# Fitting a minibinder to a MIP18 family-like domain

The binder covers a mixed surface on its target, a MIP18 family-like domain-containing protein: an acidic helix, a neighbouring loop, and another helix that presents an arginine beside aromatic and aliphatic side chains.

Target sequence: MSEVKYTEEEIEKIKDRILEALEMVVDPELGIDIVNLGLIYDIRFQQDGYTEIDMTLTTMGCPLADLLTDQIYDAMKEVPEVTKTEVKLVWTPAWTIEKMSRYARIALGIR

Starting binder sequence: SARERRTVRKIIKQLEKLIKLAKQAGDDDLVVVFSQLLRLTKRSGAEVRKAIKIIVKRLIRKVKKDKSGEIAKQIVRALKKLAKLL

In silico complex, binder last:
């Protein structure tokens, strides 16, 4: 059992700030951030500040994978409770346009 | 810098105007988009402004294609002013 530093409520607030930080990571061609594109599948924050982020991409072999991963690492520095970040590229479930927020779909001209 | 803060305030004012015009047009979709762009502007630096500019240029084309009348012309004019600020 690891040391308990944060309540469940505090962890949820930390995750909210992580999501806000990730909204600064933008696909440079679409102009939409990776959160609103629906690319973030999970955020797991541990009591010692170790954080795992499950991210997908719209296609396997996307040339932006390294760029977006590097930008995530930089964005996570804005959340002081986070001590280490690991980004995991995941492919299941497959990404679909329905994972986009209403904002993203409208901004891209998708119904 | 003071110049950058002045520009951001101008961008905010244009987005507030666009939200008002979208409400007057009864266009909930544009209200959603302009409201999110406003939130991003308040939190953002130069990279987010580049992203917003891409979206604004796309919206100009969409409004010209999909809408007509005086309110649509006002929205397009305000979007064009916003694009110049970004």
């Amino acid at each position: 059992m690891s040391e308990v530093k944060y309540t469940e409520e505090e962890i949820e607030k930390i995750k909210d700030r992580i999501l806000e930080a990730l909204e600064m990571v933008v696909d440079p061609e679409l102009g939409i951030d990776i959160v609103n594109l629906g690319l973030i599948y999970d955020i797991r924050f541990q009591q010692d500040g170790y954080t795992e982020i499950d991210m997908t991409l719209t296609t396997m072999g996307c040339p932006l994978a390294d760029l977006l991963t590097d930008q995530i690492y930089d964005a996570m520095k804005e959340v002081p409770e986070v001590t280490k970040t690991e980004v995991k590229l995941v492919w299941t479930p497959a990404w679909t346009i329905e994972k986009m927020s209403r904002y993203a779909r409208i901004a891209l001209g998708i119904r | 810098s003071a110049r950058e803060r002045r520009t951001v305030r101008k961008i905010i004012k244009q987005l507030e105007k666009l939200i008002k015009l979208a409400k007057q047009a009864g266009d909930d979709d544009l209200v959603v988009v302009f409201s999110q762009l406003l939130r991003l502007t308040k939190r953002s630096g130069a990279e987010v402004r580049k992203a917003i500019k891409i979206i604004v240029k796309r919206l100009i084309r969409k409004v010209k294609k999909d809408k007509s009348g005086e309110i649509a012309k006002q929205i397009v004019r305000a979007l064009k002013k916003l694009a110049k600020l970004l």

The 86-residue minibinder meets this surface with its second and third helices. Every structure and outcome here is computed by modelling rather than measured. Each round mutates the best design so far, called the reference, and is judged against it. Residues belong to the binder unless marked as the target's.

## Round 1: R58F

Arg58, on helix 3, hydrogen-bonds to the backbone of target Leu30 and Ala107 and rests against target Leu108. What does phenylalanine here do to binding?

Prediction: Decline. The drop is large, and the model finds no convincing complex. Phenylalanine's ring cannot donate those hydrogen bonds, which probably explains the loss.

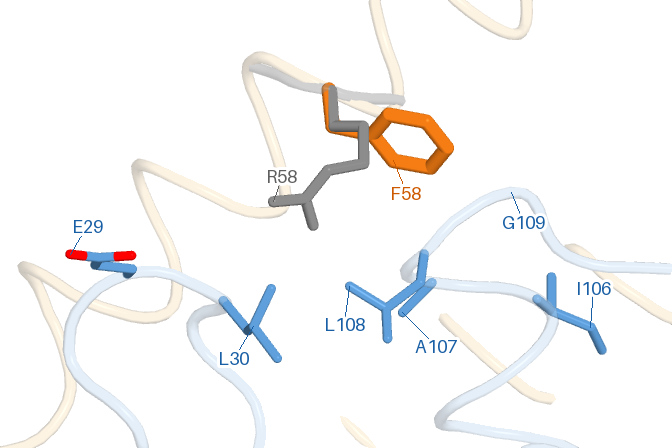
R58F overlaid on the reference pose, with the old side chain gray, the new one orange, and target residues including Leu30, Ala107 and Leu108 blue. The close-ups each come from a single predicted structure, whose polar contacts are dashed; only those that persist from model to model count as bonds in the text.

## Round 2: R58W

Tryptophan offers the same target backbone a broad ring with one NH donor. Does R58W help, hurt or leave binding unchanged?

Prediction: It hurts badly, leaving the binder's placement uncertain. A rigid indole presumably cannot match the reach of arginine's flexible chain and multiple donors.

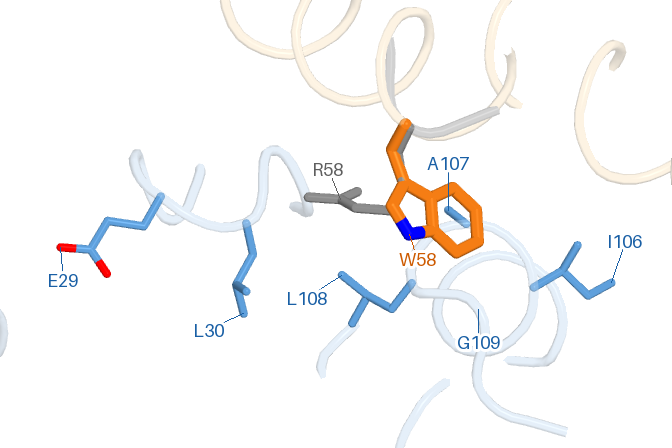
R58W overlaid on the reference pose near target Leu30, Ala107 and Leu108.

## Round 3: R58I

Isoleucine puts a short, branched hydrocarbon where Arg58 reaches for the target backbone. Is R58I worse at binding than the reference?

Prediction: Yes, far worse, with no reliable docking. Since a compact side chain also fails, lost polar contacts seem a likelier cause than ring bulk.

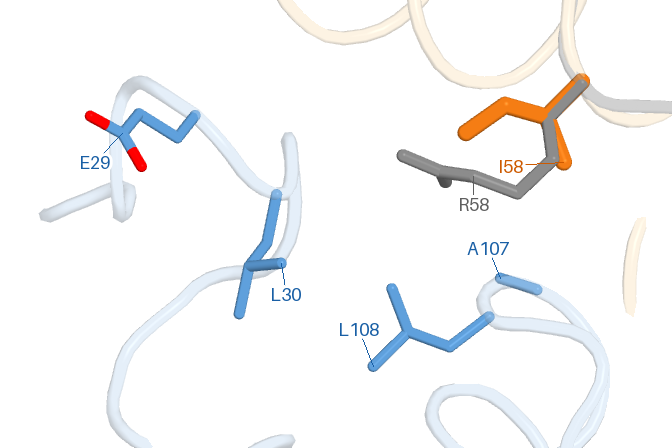
R58I overlaid on the reference pose near target Glu29, Leu30, Ala107 and Leu108.

## Round 4: Q36E/I55V

Gln36, on helix 2, lies against target Tyr103, while Ile55, on helix 3, touches target Gly31 and Ile32. Which word describes the effect of making the first acidic and shortening the second?

Prediction: Improvement. The gain is large, and this variant becomes the reference.

Glu36 keeps the tyrosine contact and hydrogen-bonds to target Asn36, despite the like charge of target Glu23 nearby. Val55 and now Ile54 touch target Gly31, while Arg43 and Arg58 lose their backbone bonds to target Glu20 and Ala107, respectively. The new bond or an easier fit against the loop may be responsible, but the two mutations cannot be separated.

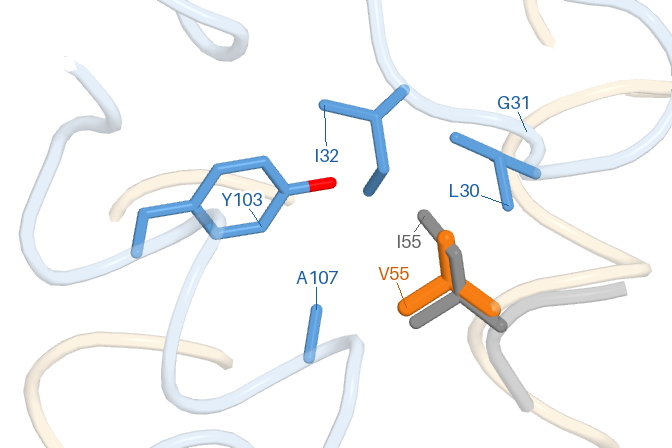
I55V beside target Leu30, Gly31 and Ile32.

## Round 5: V32F/V55L

Val32, on helix 2, nestles among target Arg102, Tyr103 and Ile106, and Val55 meets target Gly31. Is enlarging both helpful, harmful or neutral?

Prediction: Very harmful. No dependable binding arrangement emerges. Either larger side chain could hold its helix too far from the surface.

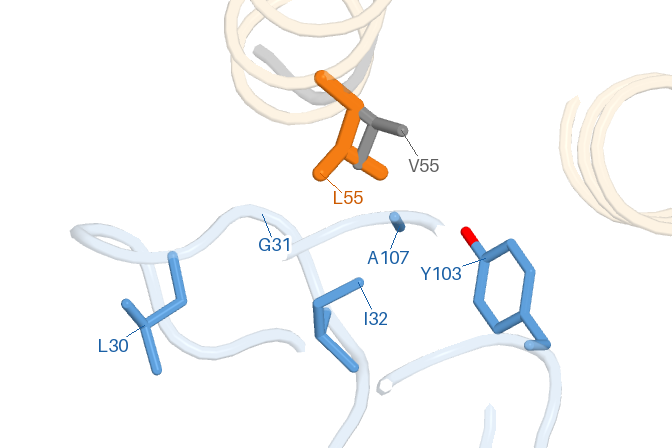
V55L beside target Gly31, Ile32 and Ala107.

## Round 6: D28N/D29L

Asp28 and Asp29, on helix 2, both form salt bridges with target Arg102, and Asp29 also touches target Ile106. Does a variant with neither charge bind worse?

Prediction: Yes, much worse, and the model cannot settle on a placement. Neither asparagine nor leucine can form a salt bridge, suggesting that charge pairing helps anchor this end of the helix.

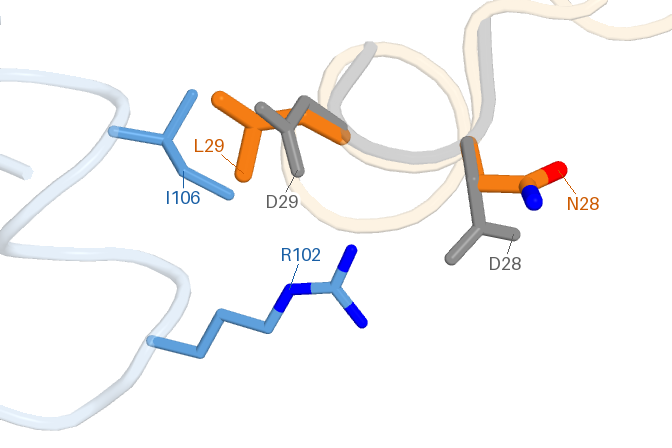
D28N/D29L overlaid on the reference pose near target Arg102 and Ile106.

## Round 7: A51S/R58L

Ala51, on helix 3, sits against target Val26 and Gly31. Arg58 still bonds to the backbone of target Leu30 and touches target Leu108. How do serine and leucine affect binding?

Prediction: Decline. It is steep, with no trustworthy complex. Losing Arg58 could suffice, as the earlier single mutations suggest, so serine's effect remains unknown.

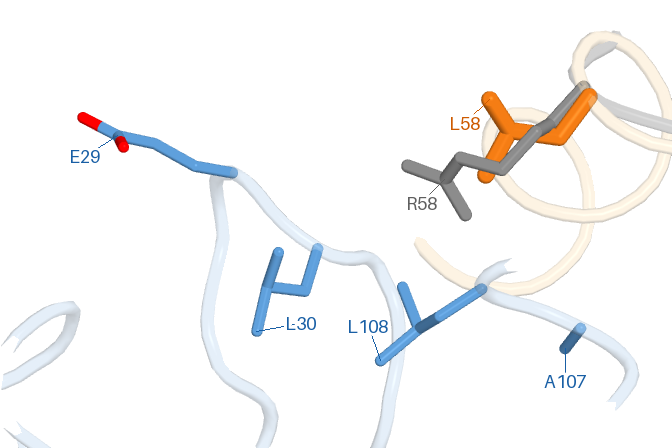
R58L overlaid on the reference pose near target Leu30 and Leu108.

## Round 8: D29V/V55Y

Valine removes the charge that pairs Asp29 with target Arg102, and tyrosine puts a large ring where Val55 meets target Gly31. Does the pair help, hurt or make no difference?

Prediction: It hurts greatly, and the docking becomes unreliable. A missing salt bridge and crowding at the loop are both plausible causes.

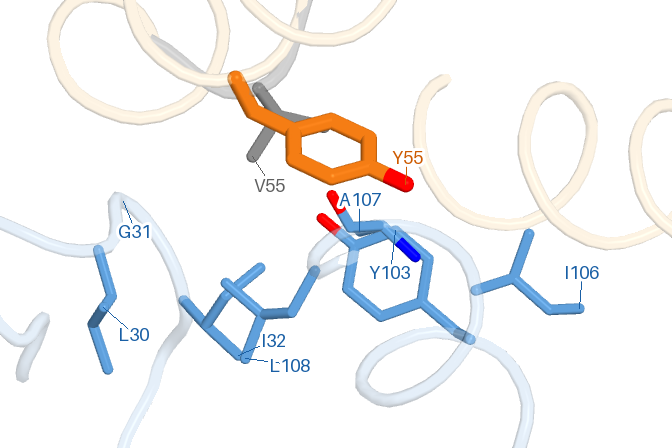
V55Y overlaid on the reference pose near target Gly31, Ile32, Tyr103 and Ala107.

## Round 9: V33T/L40P

On helix 2, Val33 contacts target Tyr103 and Ile106, and Leu40 contacts target Glu23 and Tyr103. Is binding worse with threonine and proline in their places?

Prediction: Yes, far worse, with no clear bound position. Proline may disrupt the helix because it lacks a backbone NH, while threonine brings a hydroxyl into a largely nonpolar contact.

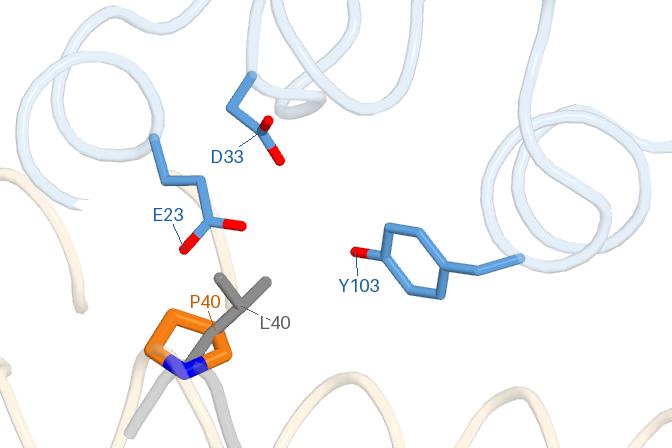
L40P overlaid on the reference pose near target Glu23, Asp33 and Tyr103.

## Round 10: R39E/K62R

Arg39, on helix 2, forms a salt bridge with target Glu23, whereas Lys62, on helix 3, has no lasting partner on the target. What verdict sums up reversing the first charge while conserving the second?

Prediction: Decline. The loss is large, and the complex is poorly defined. Repulsion between Glu39 and the target's acidic helix is the likelier cause, although neither mutation is tested alone.

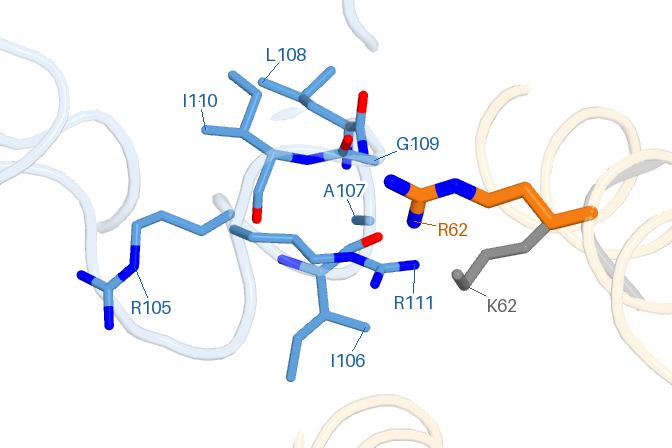
K62R overlaid on the reference pose near target residues Arg105 through Arg111.

## Round 11: R58V

A small, branched valine replaces the arginine that spans target Leu30 and Leu108. Is R58V helpful, harmful or neutral?

Prediction: Strongly harmful, again without a credible complex. Even with its bond to target Ala107 already gone, Arg58 appears to matter for its reach and its remaining backbone bond.

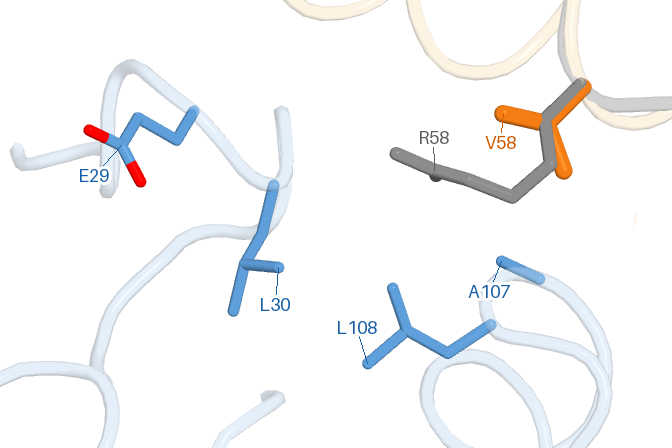
R58V overlaid on the reference pose near target Leu30, Ala107 and Leu108.

## Round 12: E47K

Glu47, on helix 3, makes no consistent contact with the target. With its charge reversed, is the variant worse at binding than the reference?

Prediction: No, it is far better, and E47K is carried forward.

Lys47 lies against target Met24 and forms a salt bridge with target Glu78. The gain belongs to this mutation alone. Lysine probably suits the site because its hydrocarbon stem can cover the methionine while its amino group reaches the carboxylate.

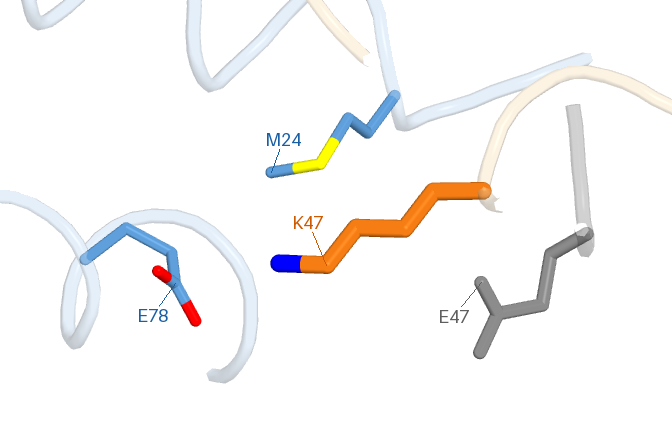
E47K beside target Met24 and Glu78.

## Round 13: V33F/A51E

Val33 touches target Tyr103 and Ile106, and Ala51 fits against target Val26 and Gly31. What follows from a ring at the first site and an acid at the second?

Prediction: Decline. It is large, although both new residues keep those partners and Phe33 adds target Ala107. Val32 loses target Tyr103 and Arg58 loses target Leu108, hinting that the extra bulk displaces neighbours. A charge against the nonpolar part of the loop may also be costly.

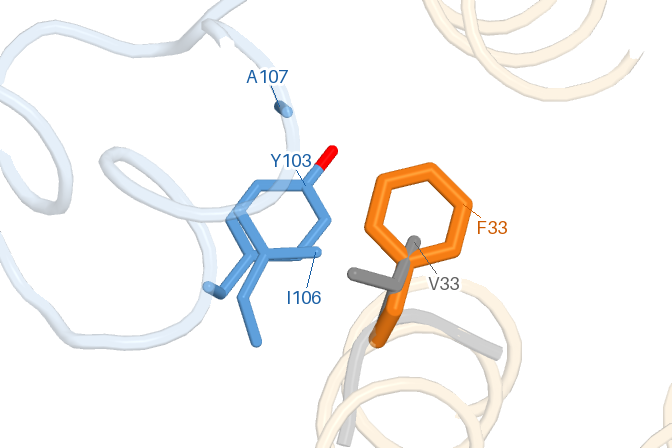
V33F beside target Tyr103, Ile106 and Ala107.

## Round 14: R43N/R58F

Arg43, on helix 2, leans on target Glu20 and pairs with its charge, while Arg58 holds the backbone of target Leu30. Does replacing both arginines help, hurt or change nothing?

Prediction: It hurts severely. Asn43 only grazes target Glu20 and Glu23, and Phe58 rests on target Ala107 with no hydrogen bond. R58F is already damaging alone in round 1, so the cost of the lost salt bridge is unclear.

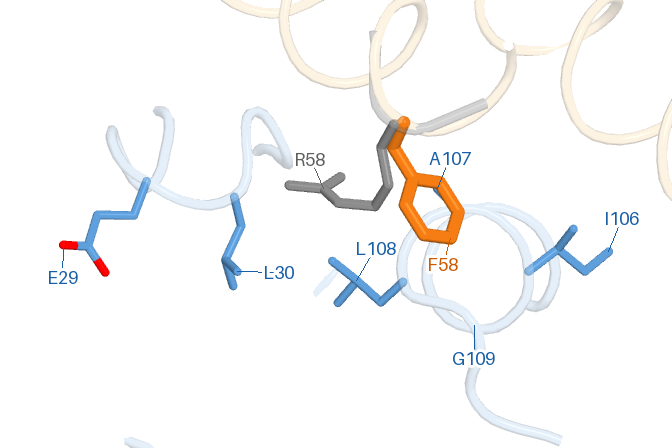
R58F beside target Leu30, Ala107 and Leu108.

## Round 15: V32W/E36Q

Val32 contacts target Arg102, Tyr103 and Ile106, and Glu36 hydrogen-bonds to target Asn36. Is binding worse with tryptophan at 32 and the original glutamine at 36?

Prediction: Yes, much worse. Trp32 keeps valine's partners and Gln36 still touches target Tyr103, but the bond to target Asn36 disappears, as does the salt bridge from Arg43 to target Glu20. This fits a useful role for Glu36, though tryptophan's bulk could also be responsible.

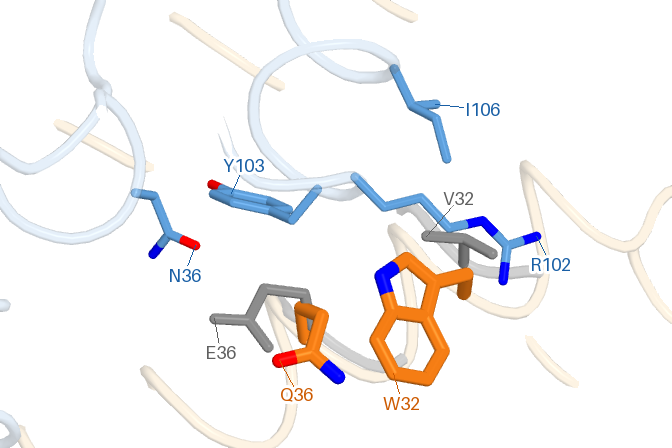
V32W/E36Q beside target Asn36, Arg102, Tyr103 and Ile106.

## Round 16: V32Q/L40K

Val32 sits among target Arg102, Tyr103 and Ile106, and Leu40 now touches only target Glu23. Which word captures the effect of making both positions polar?

Prediction: None. The variant ranks about level with the reference, which stays.

Gln32 hydrogen-bonds to target Arg102, and Lys40 pairs with target Asp33 and touches target Tyr103. Val48 meets target Met24, and Arg58 regains the backbone of target Ala107. However, Glu36 loses its bond to target Asn36 and Lys47 its bridge to target Glu78, so gains and losses may cancel.

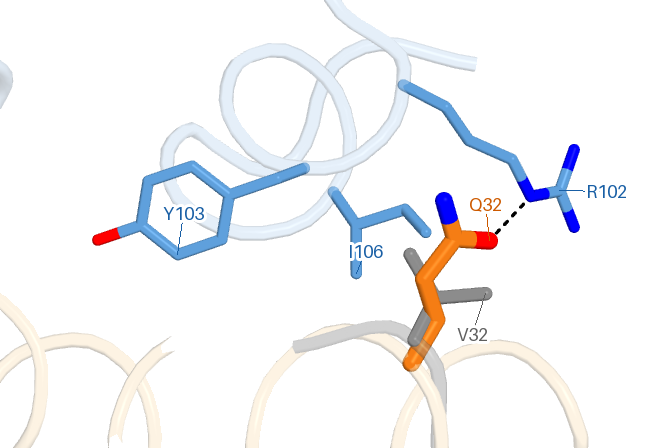
V32Q beside target Arg102, Tyr103 and Ile106.

## Round 17: L37M/S44H

On helix 2, Leu37 rests against target Tyr103, and Ser44 only brushes target Met24. Are methionine and histidine here helpful, harmful or neutral?

Prediction: Helpful, and both mutations join the reference.

Met37 keeps the tyrosine contact. His44 hydrogen-bonds to target Glu23 and the backbone of target Glu20, and lies against target Glu23 and Met24. Elsewhere, Val55 gains target Ala107 while Val32 loses target Tyr103. Histidine's polar ring plausibly fills space that serine leaves open, but methionine may share the credit.

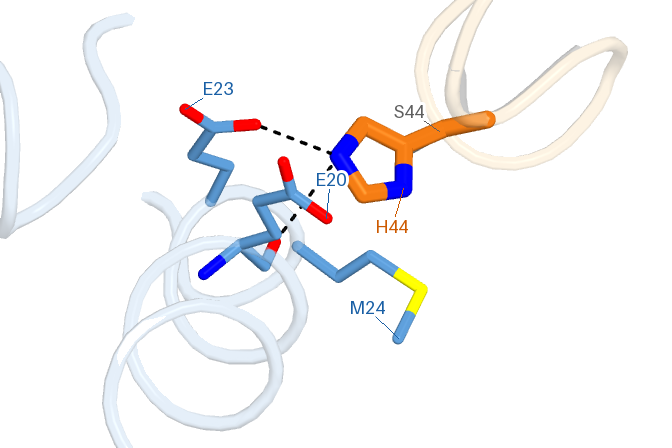
S44H beside target Glu20, Glu23 and Met24.

## Round 18: R39A/V48I

Arg39 pairs with target Glu23, which Val48, on helix 3, scarcely reaches. Does trimming the first and enlarging the second make binding worse?

Prediction: Yes, it is worse. Ile48 contacts target Met24, but Ala39 has no stable partner, and Arg43 shifts its salt bridge from target Glu20 to target Glu23. Leu40 gains target Tyr103, while Val33 loses target Ile106 and Lys47 loses target Glu78. The added packing apparently does not repay the lost charge pairs.

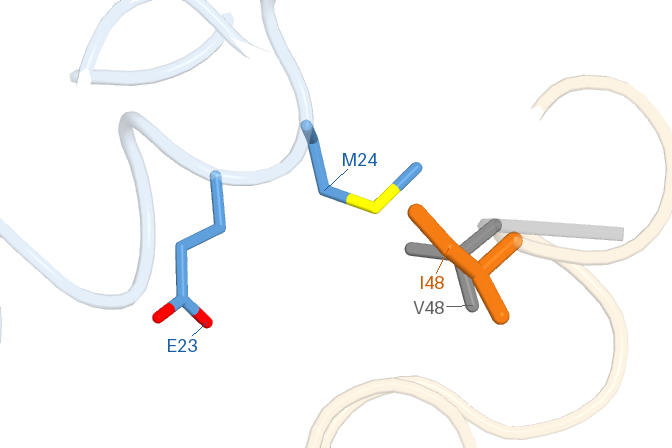
V48I beside target Glu23 and Met24.

## Round 19: R43F/H44Y

Arg43 forms a salt bridge with target Glu20, and His44 engages target Glu20, Glu23 and Met24. What do phenylalanine and tyrosine do to binding?

Prediction: Decline. The drop is large, even though Tyr44 reproduces histidine's contacts and Val48 gains target Met24. Phe43 hardly reaches target Glu20, Leu40 leaves target Glu23, and Lys47 loses its bridge to target Glu78. Lost charge pairing is a likely cause, though tyrosine's size may contribute.

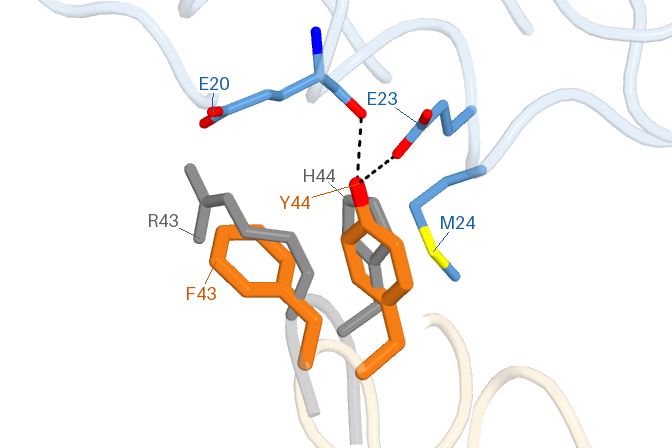
R43F/H44Y beside target Glu20, Glu23 and Met24.

## The resulting design: Q36E/L37M/S44H/E47K/I55V

The best design overall comes from round 17. It is predicted to bind far better than the start, and its interface is modelled with confidence.

Final sequence: SARERRTVRKIIKQLEKLIKLAKQAGDDDLVVVFSEMLRLTKRHGAKVRKAIKIVVKRLIRKVKKDKSGEIAKQIVRALKKLAKLL

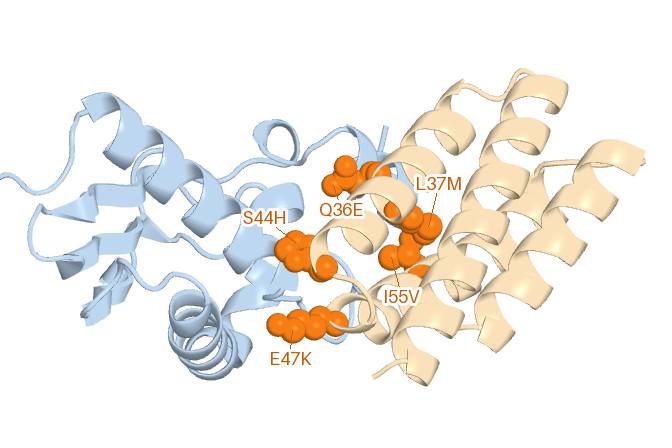
The final complex, with the target pale blue, the binder pale orange, and side chains that differ from the start as orange spheres.

## What this target wants from a binder

The predictions favor arginine at position 58, reaching the backbone of target Leu30 and lying against target Leu108. They also favor matching charges locally: Asp28 and Asp29 opposite target Arg102, and Arg39, Arg43 and Lys47 opposite target Glu23, Glu20 and Glu78, respectively. Only positions 58 and 47 are tested alone, so the other preferences are less certain.

Small nonpolar residues are preferred where the surfaces meet closely, with Ala51 and Val55 at the loop around target Gly31, and Val32 and Val33 near target Ile106. Glutamine at 32 is also tolerated alongside Lys40. The favored combination places Glu36 and Met37 against target Tyr103, with Glu36 bonding to target Asn36, and uses His44 to both pack against and hydrogen-bond with the acidic helix.

The predictions argue against hydrophobic replacements for Arg58, removing or reversing paired charges, large rings at 32, 33 or 55, an acid at 51, and proline within helix 2. A new contact seems worthwhile only when it outweighs those it disturbs.